# Fitting a minibinder to a winged helix DNA-binding protein

A surface that mixes oily and charged groups poses an awkward problem. Covering hydrocarbon is favorable, but stripping water from a charge is costly unless a partner takes its place. Our target, a winged helix DNA-binding protein from *Sphingomonas lacunae*, presents such a mixture across helices, strands and loops. All structures and binding outcomes here are computed, not measured.

The target sequence: MLARLNIDDGARIASMPDGSRTPASPFIEDHMHAPGRGFRGESDGSAVAPVSAAQVRTHIRHRRMRDDYFGPDIFADPAWDMMLDLYAARLERLRVSVSSLCIAAAVPATTALRWIKTLTESGLFERREDPHDGRRIFVALSDEATQAMHRYFHRIAADV

The starting minibinder, 89 residues long: PSAEEERLARLRAIRDYMQDAALSLLFFIEEKGLEGTEEGLREFERLLKKIAEEYIKNNDLTEEDKEFLRAVKKDLVRSFRDEVKRANQ

Predicted complex (target, then binder):
């Protein structure tokens, strides 16, 4: 019914709008009171114009399409799928709730929650509280992880 | 907002709350050294049930909202139980 916490499949919520992906506050771009800024002097040179959110979203869709050709439950890389989703959302200037990120991970819910915990502890993810509702928790890539994603996508775009 | 929009907002809030609570419990269970154990599973289930009951008590939920909350809780516990079983195989 609610396996993997995809409540769209098992609840009378026929198709919940993705209201969990709200626009980022104009005052909550990562440069404001962001931890770790002190050692990232090269971040100003990493504004990557060639990578668009649409390209990242297409990549995500193609990863999901593998199940149509090879069957479900063969491919699981929840860390990468979550990193892609957060990176795309960052490019779109949208915030991602824990529940939305669990859906993007495409694995059972507690498996996704454990990856969120692990990646937060490793410093790749950061939890953000909603300043207007402290009960809402959002997840973002850290500045360092975002820069690594920029370099990664730029590097693979340079490959022929 | 329409009545349907309010209904969907309540259900999203329930899902978000329970998933955030489950994440916090995963941190707690690991800190106690109980991950992968039957004791950890029992404690996760007990605490999540208590959290669900407190949410029901403290919020003005419809019967549909309560059914949804219980379904979310059940799926979270099932997911956690399956992972504990895998860890012990």
């Amino acid at each position: 019914m609610l396996a993997r916490l995809n409540i769209d499949d098992g609840a009378r919520i026929a198709s919940m709008p993705d209201g969990s992906r709200t626009p980022a506050s104009p005052f909550i771009e990562d440069h404001m009171h962001a931890p770790g800024r002190g050692f990232r002097g090269e971040s100003d040179g990493s504004a990557v114009a060639p990578v668009s959110a649409a390209q990242v979203r297409t990549h995500i869709r193609h990863r999901r399409m593998r199940d149509d050709y090879f069957g479900p439950d063969i491919f699981a890389d929840p860390a990468w799928d979550m990193m892609l989703d957060l990176y795309a959302a960052r490019l779109e200037r949208l915030r991602v709730s824990v529940s939305s990120l669990c859906i993007a991970a495409a694995v059972p819910a507690t498996t996704a929650l454990r990856w969120i915990k692990t990646l937060t502890e490793s410093g790749l993810f950061e939890r953000r509280e909603d300043p207007h509702d402290g009960r809402r928790i959002f997840v973002a890539l850290s500045d360092e992880a975002t820069q690594a994603m920029h370099r990664y996508f730029h590097r693979i775009a340079a490959d022929v | 907002p329409s009545a349907e929009e309010e209904r969907l907002a309540r259900l999203r809030a329930i899902r978000d709350y329970m998933q955030d609570a489950a994440l916090s419990l995963l941190f707690f269970i690991e800190e106690k050294g109980l991950e992968g154990t039957e004791e950890g599973l029992r404690e996760f289930e007990r605490l999540l049930k208590k959290i669900a009951e407190e949410y029901i008590k403290n919020n003005d939920l419809t019967e549909e909202d309560k059914e949804f909350l219980r379904a979310v809780k059940k799926d979270l516990v099932r997911s956690f139980r399956d992972e504990v079983k895998r860890a012990n195989q």

Each trial makes one change to the baseline, meaning the best design so far.

## S24R

Binder Ser24 sits in helix 1, with no reliable contacts because the starting design cannot be placed confidently on the target. Is the S24R variant predicted to bind less well? No, far better, and it becomes the baseline.

Arg24 hydrogen-bonds to the backbone of target Arg135 and lies against Arg135 and Ile137. Arginine's reach probably supplies an anchor that serine cannot.

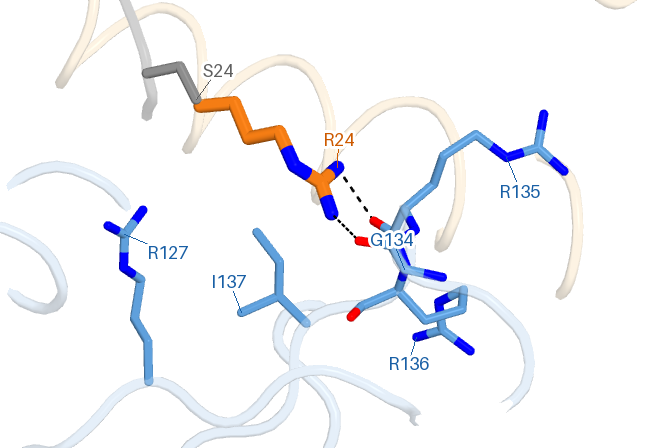
S24R, with the old side chain gray, the new one orange, and target residues including Arg135 and Ile137 blue. Only one of the repeated predictions is pictured each time, with dashes for its possible hydrogen bonds; the text follows the consensus of the predictions, so the two can differ.

## L26Q

Binder Leu26, in helix 1, rests against target Leu113 and Arg114. Is L26Q a poorer binder in the prediction? Yes, far poorer, so leucine stays.

The variant has no convincing placement. A polar amide is probably ill suited to covering leucine and the hydrocarbon stem of arginine.

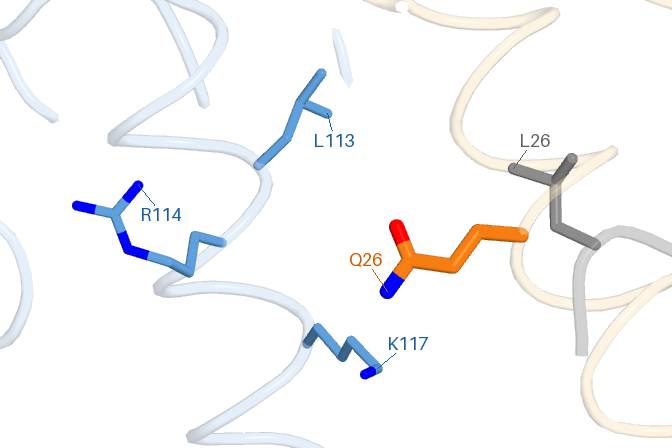
L26Q beside target Leu113, Arg114 and Lys117.

## R12K

Binder Arg12, earlier in helix 1, touches target Met16, Asp18 and Gly19. Should we expect R12K to boost binding? No, expect a decline, and the baseline stands.

Lys12 touches target Ile13 and forms a salt bridge with Asp18, but leaves Met16 and Gly19. Binder Arg7 also comes close to the target's own Arg12. That repulsion, or the loss of arginine's broad, flat tip, may outweigh the new bridge.

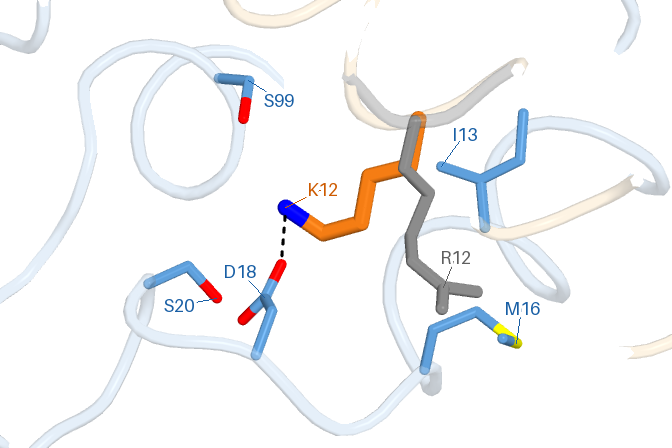
R12K near target Ile13, Met16 and Asp18, with the old binder overlaid on the new pose.

## D16E

Binder Asp16, in helix 1, hydrogen-bonds to target Ser99 and forms a salt bridge with Arg136. Is D16E predicted to bind less well than the baseline? Yes, much less well, so it is dropped.

Glu16 keeps that bridge, but hydrogen-bonds to target Ser20 instead and approaches the negative Asp18. Binder Asp20 loses its own bridge to target Arg136. The extra carbon seems to misplace the charge within a closely fitted polar network.

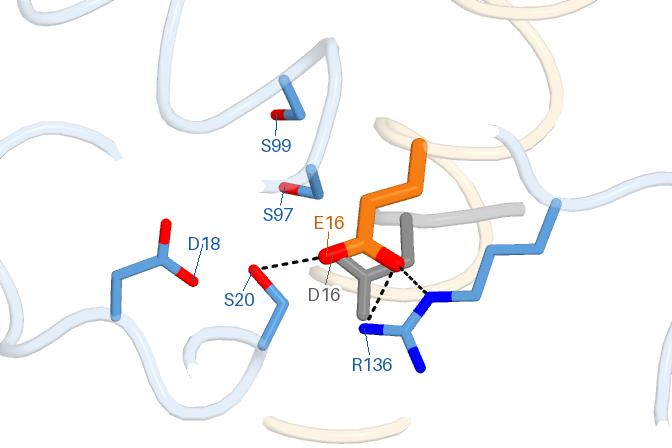
D16E among target Asp18, Ser20, Ser99 and Arg136.

## L23Y

Binder Leu23, in helix 1, nestles among target Val98, Leu113, Ile116 and Ile137. Is L23Y modelled as a poorer binder? Yes, far poorer, and leucine is kept.

Tyr23 retains those neighbors and adds target Lys117, but binder Phe27 loses target Thr120 and Arg127. The larger, hydroxyl-tipped ring probably fits this oily patch badly and disturbs the packing nearby.

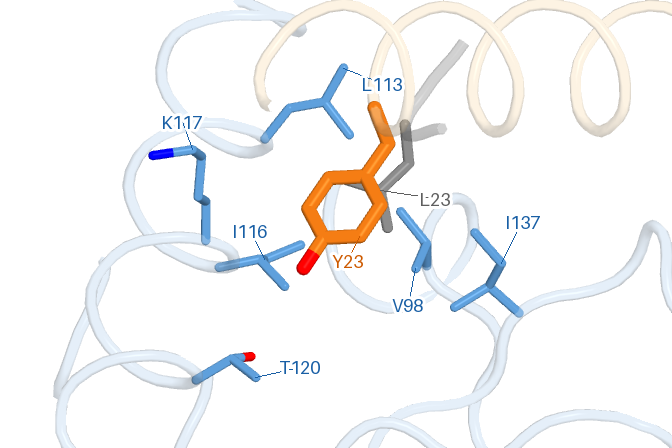
L23Y with target Val98, Leu113, Ile116, Lys117 and Ile137.

## F27R

Binder Phe27, a turn further along helix 1, lies against target Lys117, Thr120 and Arg127. Should we expect F27R to boost binding? No, expect a steep decline, so the change is discarded.

No dependable binding arrangement emerges. A likely cause is that a positive charge replaces a neutral ring between two positive target side chains.

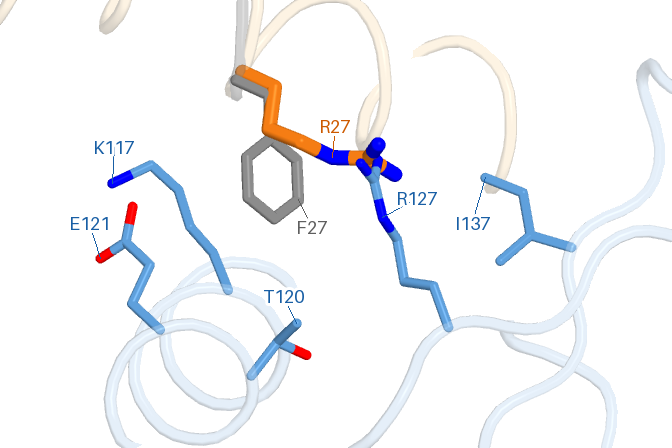
F27R overlaid on the earlier design's pose, near target Lys117, Thr120 and Arg127.

## R12E

This change reverses the charge of binder Arg12, the neighbor of target Met16, Asp18 and Gly19. Is R12E predicted to bind less well? Yes, less well, and arginine remains.

Glu12 touches only target Gly19, and the binder shifts. Binder Asp20 trades its bridge to target Arg136 for one to Arg127, while binder Arg24 loses its hydrogen bond to target Arg135. Lost packing, perhaps with repulsion from target Asp18, could explain the decline.

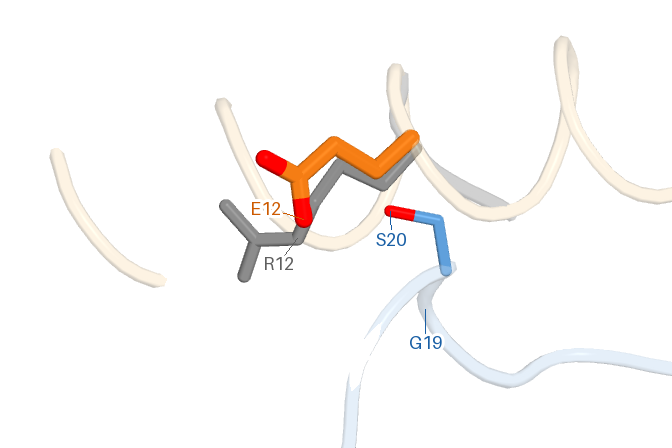
R12E near target Gly19 and Ser20, with the old binder overlaid on the new pose.

## F27I

Here a branched hydrocarbon replaces the ring of binder Phe27, which spans target Lys117, Thr120 and Arg127. Is F27I a poorer binder in the prediction? Yes, a poorer one, so phenylalanine stays.

Ile27 reaches only target Lys117, and binder Leu23 loses target Ile116 and Ile137. Being oily is apparently not enough: the ring's size and shape seem to help seat the helix.

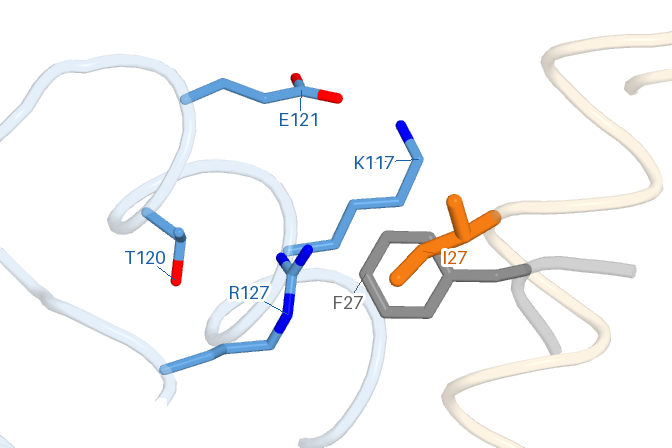
F27I beside target Lys117, Thr120, Glu121 and Arg127.

## R12N

Now a short, neutral amide replaces binder Arg12 beside target Met16, Asp18 and Gly19. Should we expect a boost from R12N? No, expect weaker binding, and the baseline is unchanged.

Asn12 keeps only target Gly19. Binder Asp20 loses its bridge to target Arg136, and binder Arg24 its bond to target Arg135. Positive, negative and neutral replacements all lose target Met16, suggesting that arginine's shape matters beyond its charge.

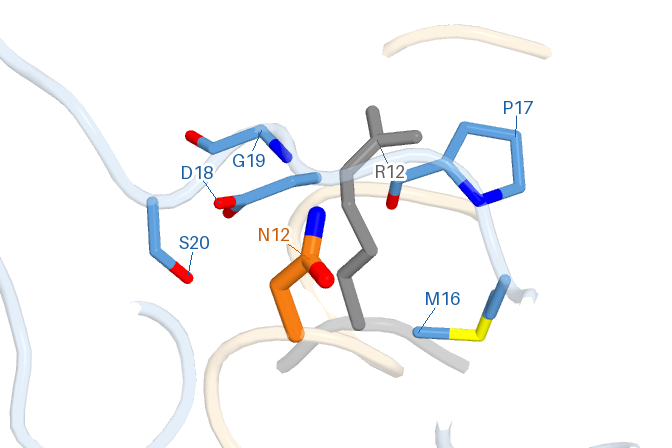
R12N with target Met16, Asp18 and Gly19.

## Q19F

Binder Gln19, in the middle of helix 1, touches target Ser99. Is Q19F predicted to bind less well than the baseline? No, far better. It joins S24R in the new baseline.

Phe19 keeps target Ser99 and adds Leu2, Leu5, Cys102 and Ala109. The ring probably fills a hydrophobic hollow that glutamine leaves unused. The binder also shifts: its Leu11 and Arg12 meet target Ile7, its Arg12 pairs with target Asp8, and its Phe27 gives up target Thr120 and Arg127.

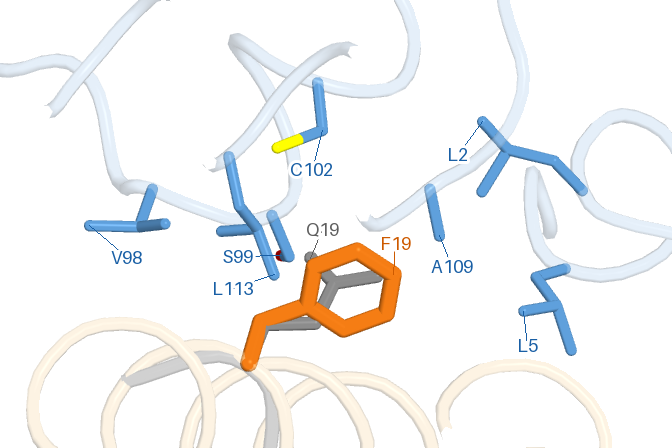
Q19F among target Leu2, Leu5, Ser99, Cys102 and Ala109, with the old binder overlaid on the new pose.

## F80Y

Binder Phe80, in helix 3, leans on target Thr110. Is F80Y modelled as a poorer binder? No, a roughly equivalent one, and it is not adopted.

Tyr80 still touches target Thr110, now with a backbone hydrogen bond. The added hydroxyl has no evident partner, so both rings probably do the same job.

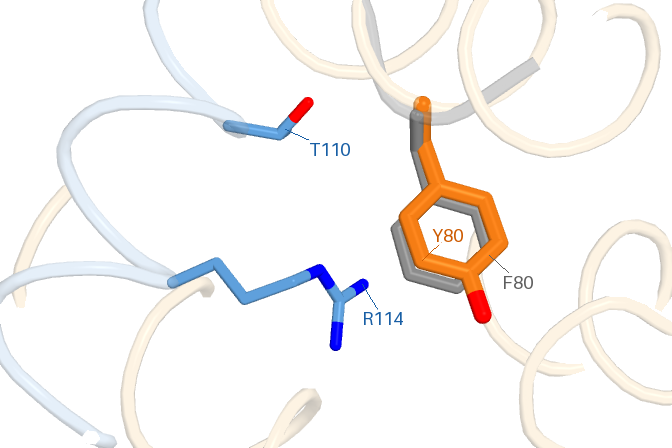
F80Y beside target Thr110 and Arg114.

## L26I

This change moves the branch point of binder Leu26, which covers target Leu113 and Arg114. Should we expect L26I to boost binding? No, expect little difference, so the baseline keeps leucine.

Ile26 holds both contacts and adds target Thr110. Set beside the glutamine result, this suggests that hydrophobic character matters more here than exact branching.

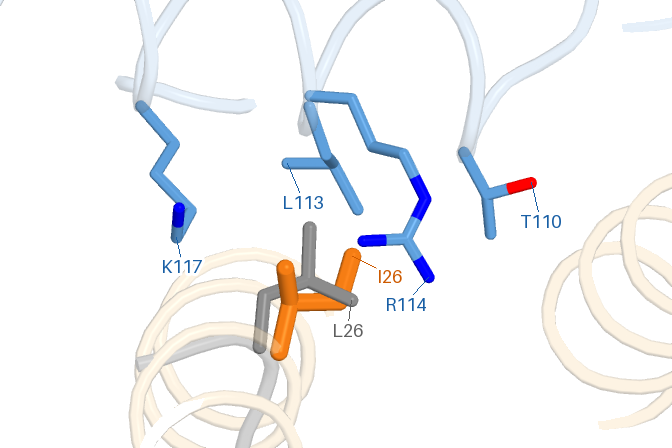
L26I with target Thr110, Leu113 and Arg114.

## L8F

Binder Leu8, near the start of helix 1, only grazes target Ile7. Is L8F predicted to bind less well? No, about as well, and the baseline stands.

Phe8 reaches target Ile13, while binder Arg12 loses target Ile7 and its bridge to Asp8. The gain and losses may cancel.

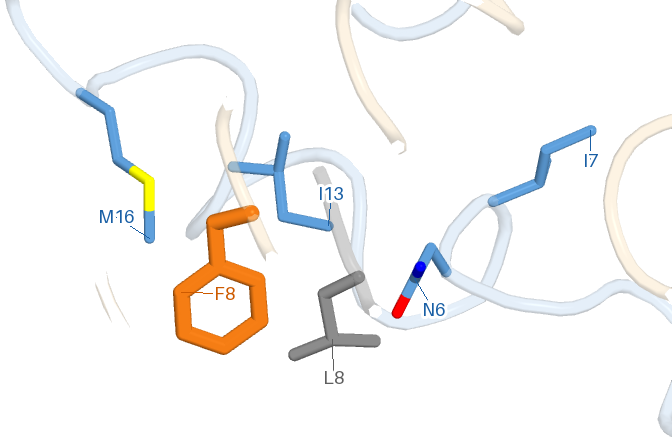
L8F near target Ile7, Ile13 and Met16.

## E30V

Binder Glu30, late in helix 1, forms a salt bridge with target Lys117 but also sits near the negative Glu121. Is E30V a poorer binder in the prediction? Yes, far poorer, so glutamate stays.

The binder docks differently, with Val30 against target Leu113 and Arg114. The salt bridge probably helps hold the helix in register, a benefit that outweighs the nearby like charge.

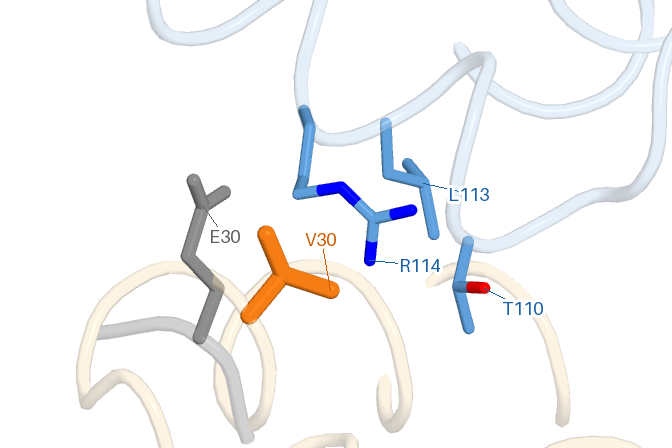
E30V near target Thr110, Leu113 and Arg114, with the old binder overlaid on the new pose.

## L8S

A small polar residue now replaces binder Leu8 at its glancing contact with target Ile7. Should we expect L8S to boost binding? No, expect essentially no change, and it is not carried forward.

Ser8 likewise just brushes target Ile7. With large and small side chains faring alike, this position appears peripheral.

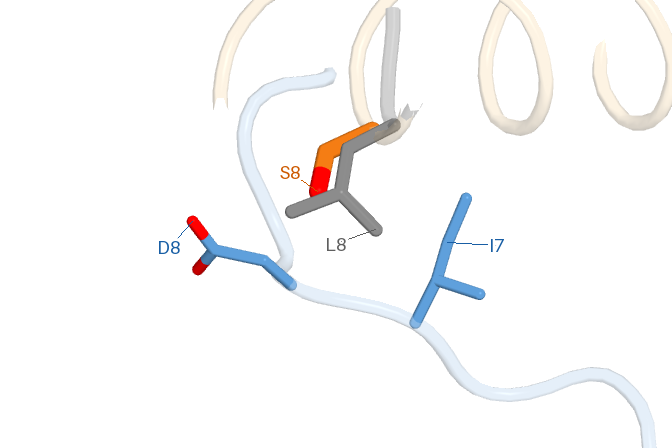
L8S beside target Ile7 and Asp8.

## D75F

Binder Asp75, in helix 3, touches target Met1. Is D75F predicted to bind less well than the baseline? Yes, less well, so aspartate remains.

Phe75 meets target Leu2, Leu5 and Ala109, all partners of binder Phe19. That ring loses target Leu2, and binder Ser79 loses its hydrogen bond to the backbone of target Ala109. The two rings probably compete for one hollow.

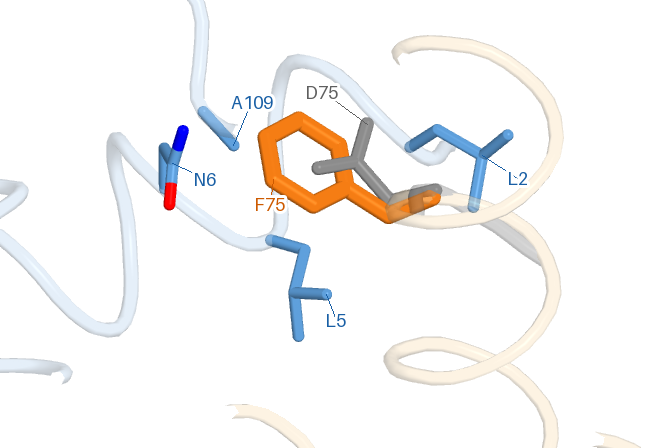
D75F near target Leu2, Leu5 and Ala109, with the old binder overlaid on the new pose.

## E83L

Binder Glu83, in helix 3, hydrogen-bonds to target Thr110 and the backbone of Thr111, and forms a salt bridge with Arg114. Is E83L modelled as a poorer binder? No, a comparable one, and the baseline is retained.

Leu83 rests against target Thr110 and Arg114 without those polar bonds, and binder Glu35 also loses its bridge to target Arg114. Such bonds may gain little over contact with water, letting hydrocarbon packing substitute.

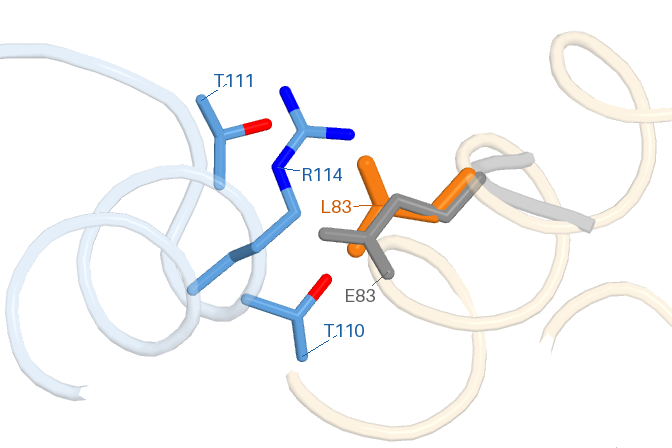
E83L with target Thr110, Thr111 and Arg114.

## What this target wants from a binder

The best design overall carries S24R and Q19F. It has a confidently modelled interface and is predicted to bind far better than the starting design.

Its sequence: PSAEEERLARLRAIRDYMFDAALRLLFFIEEKGLEGTEEGLREFERLLKKIAEEYIKNNDLTEEDKEFLRAVKKDLVRSFRDEVKRANQ

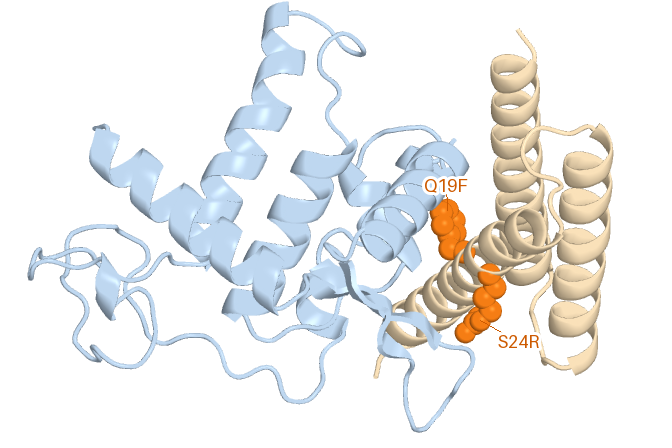
The final complex, with the target pale blue, the binder pale orange, and the Q19F and S24R side chains as orange spheres.

The predictions favor a hydrophobic stripe along binder helix 1. Position 19 suits an aromatic ring facing target Leu2, Leu5, Cys102 and Ala109, and position 23 suits leucine against target Val98, Leu113 and Ile116. Position 26 accepts leucine or isoleucine, while 27 prefers phenylalanine.

They also favor well-placed polar anchors around that stripe. Binder Arg24 reaches the backbone of target Gly134 and Arg135, the short binder Asp16 engages target Ser97, Ser99 and Arg136, and binder Glu30 pairs with target Lys117. Arginine is preferred at binder position 12, although that comparison, like those at 16, 23 and 27, predates the shift that comes with Q19F.

Helix 3 adds contacts around target Thr110, notably hydrogen bonds from binder Ser79, whose importance is untested. Binder positions 80 and 83 tolerate the changes tried, as does position 8 in helix 1.

On the binder, the predictions argue against polar or charged residues within the stripe, extra bulk at 16 or 23, removing the salt bridge at 30, and a second ring at 75 aimed at the hollow Phe19 already occupies.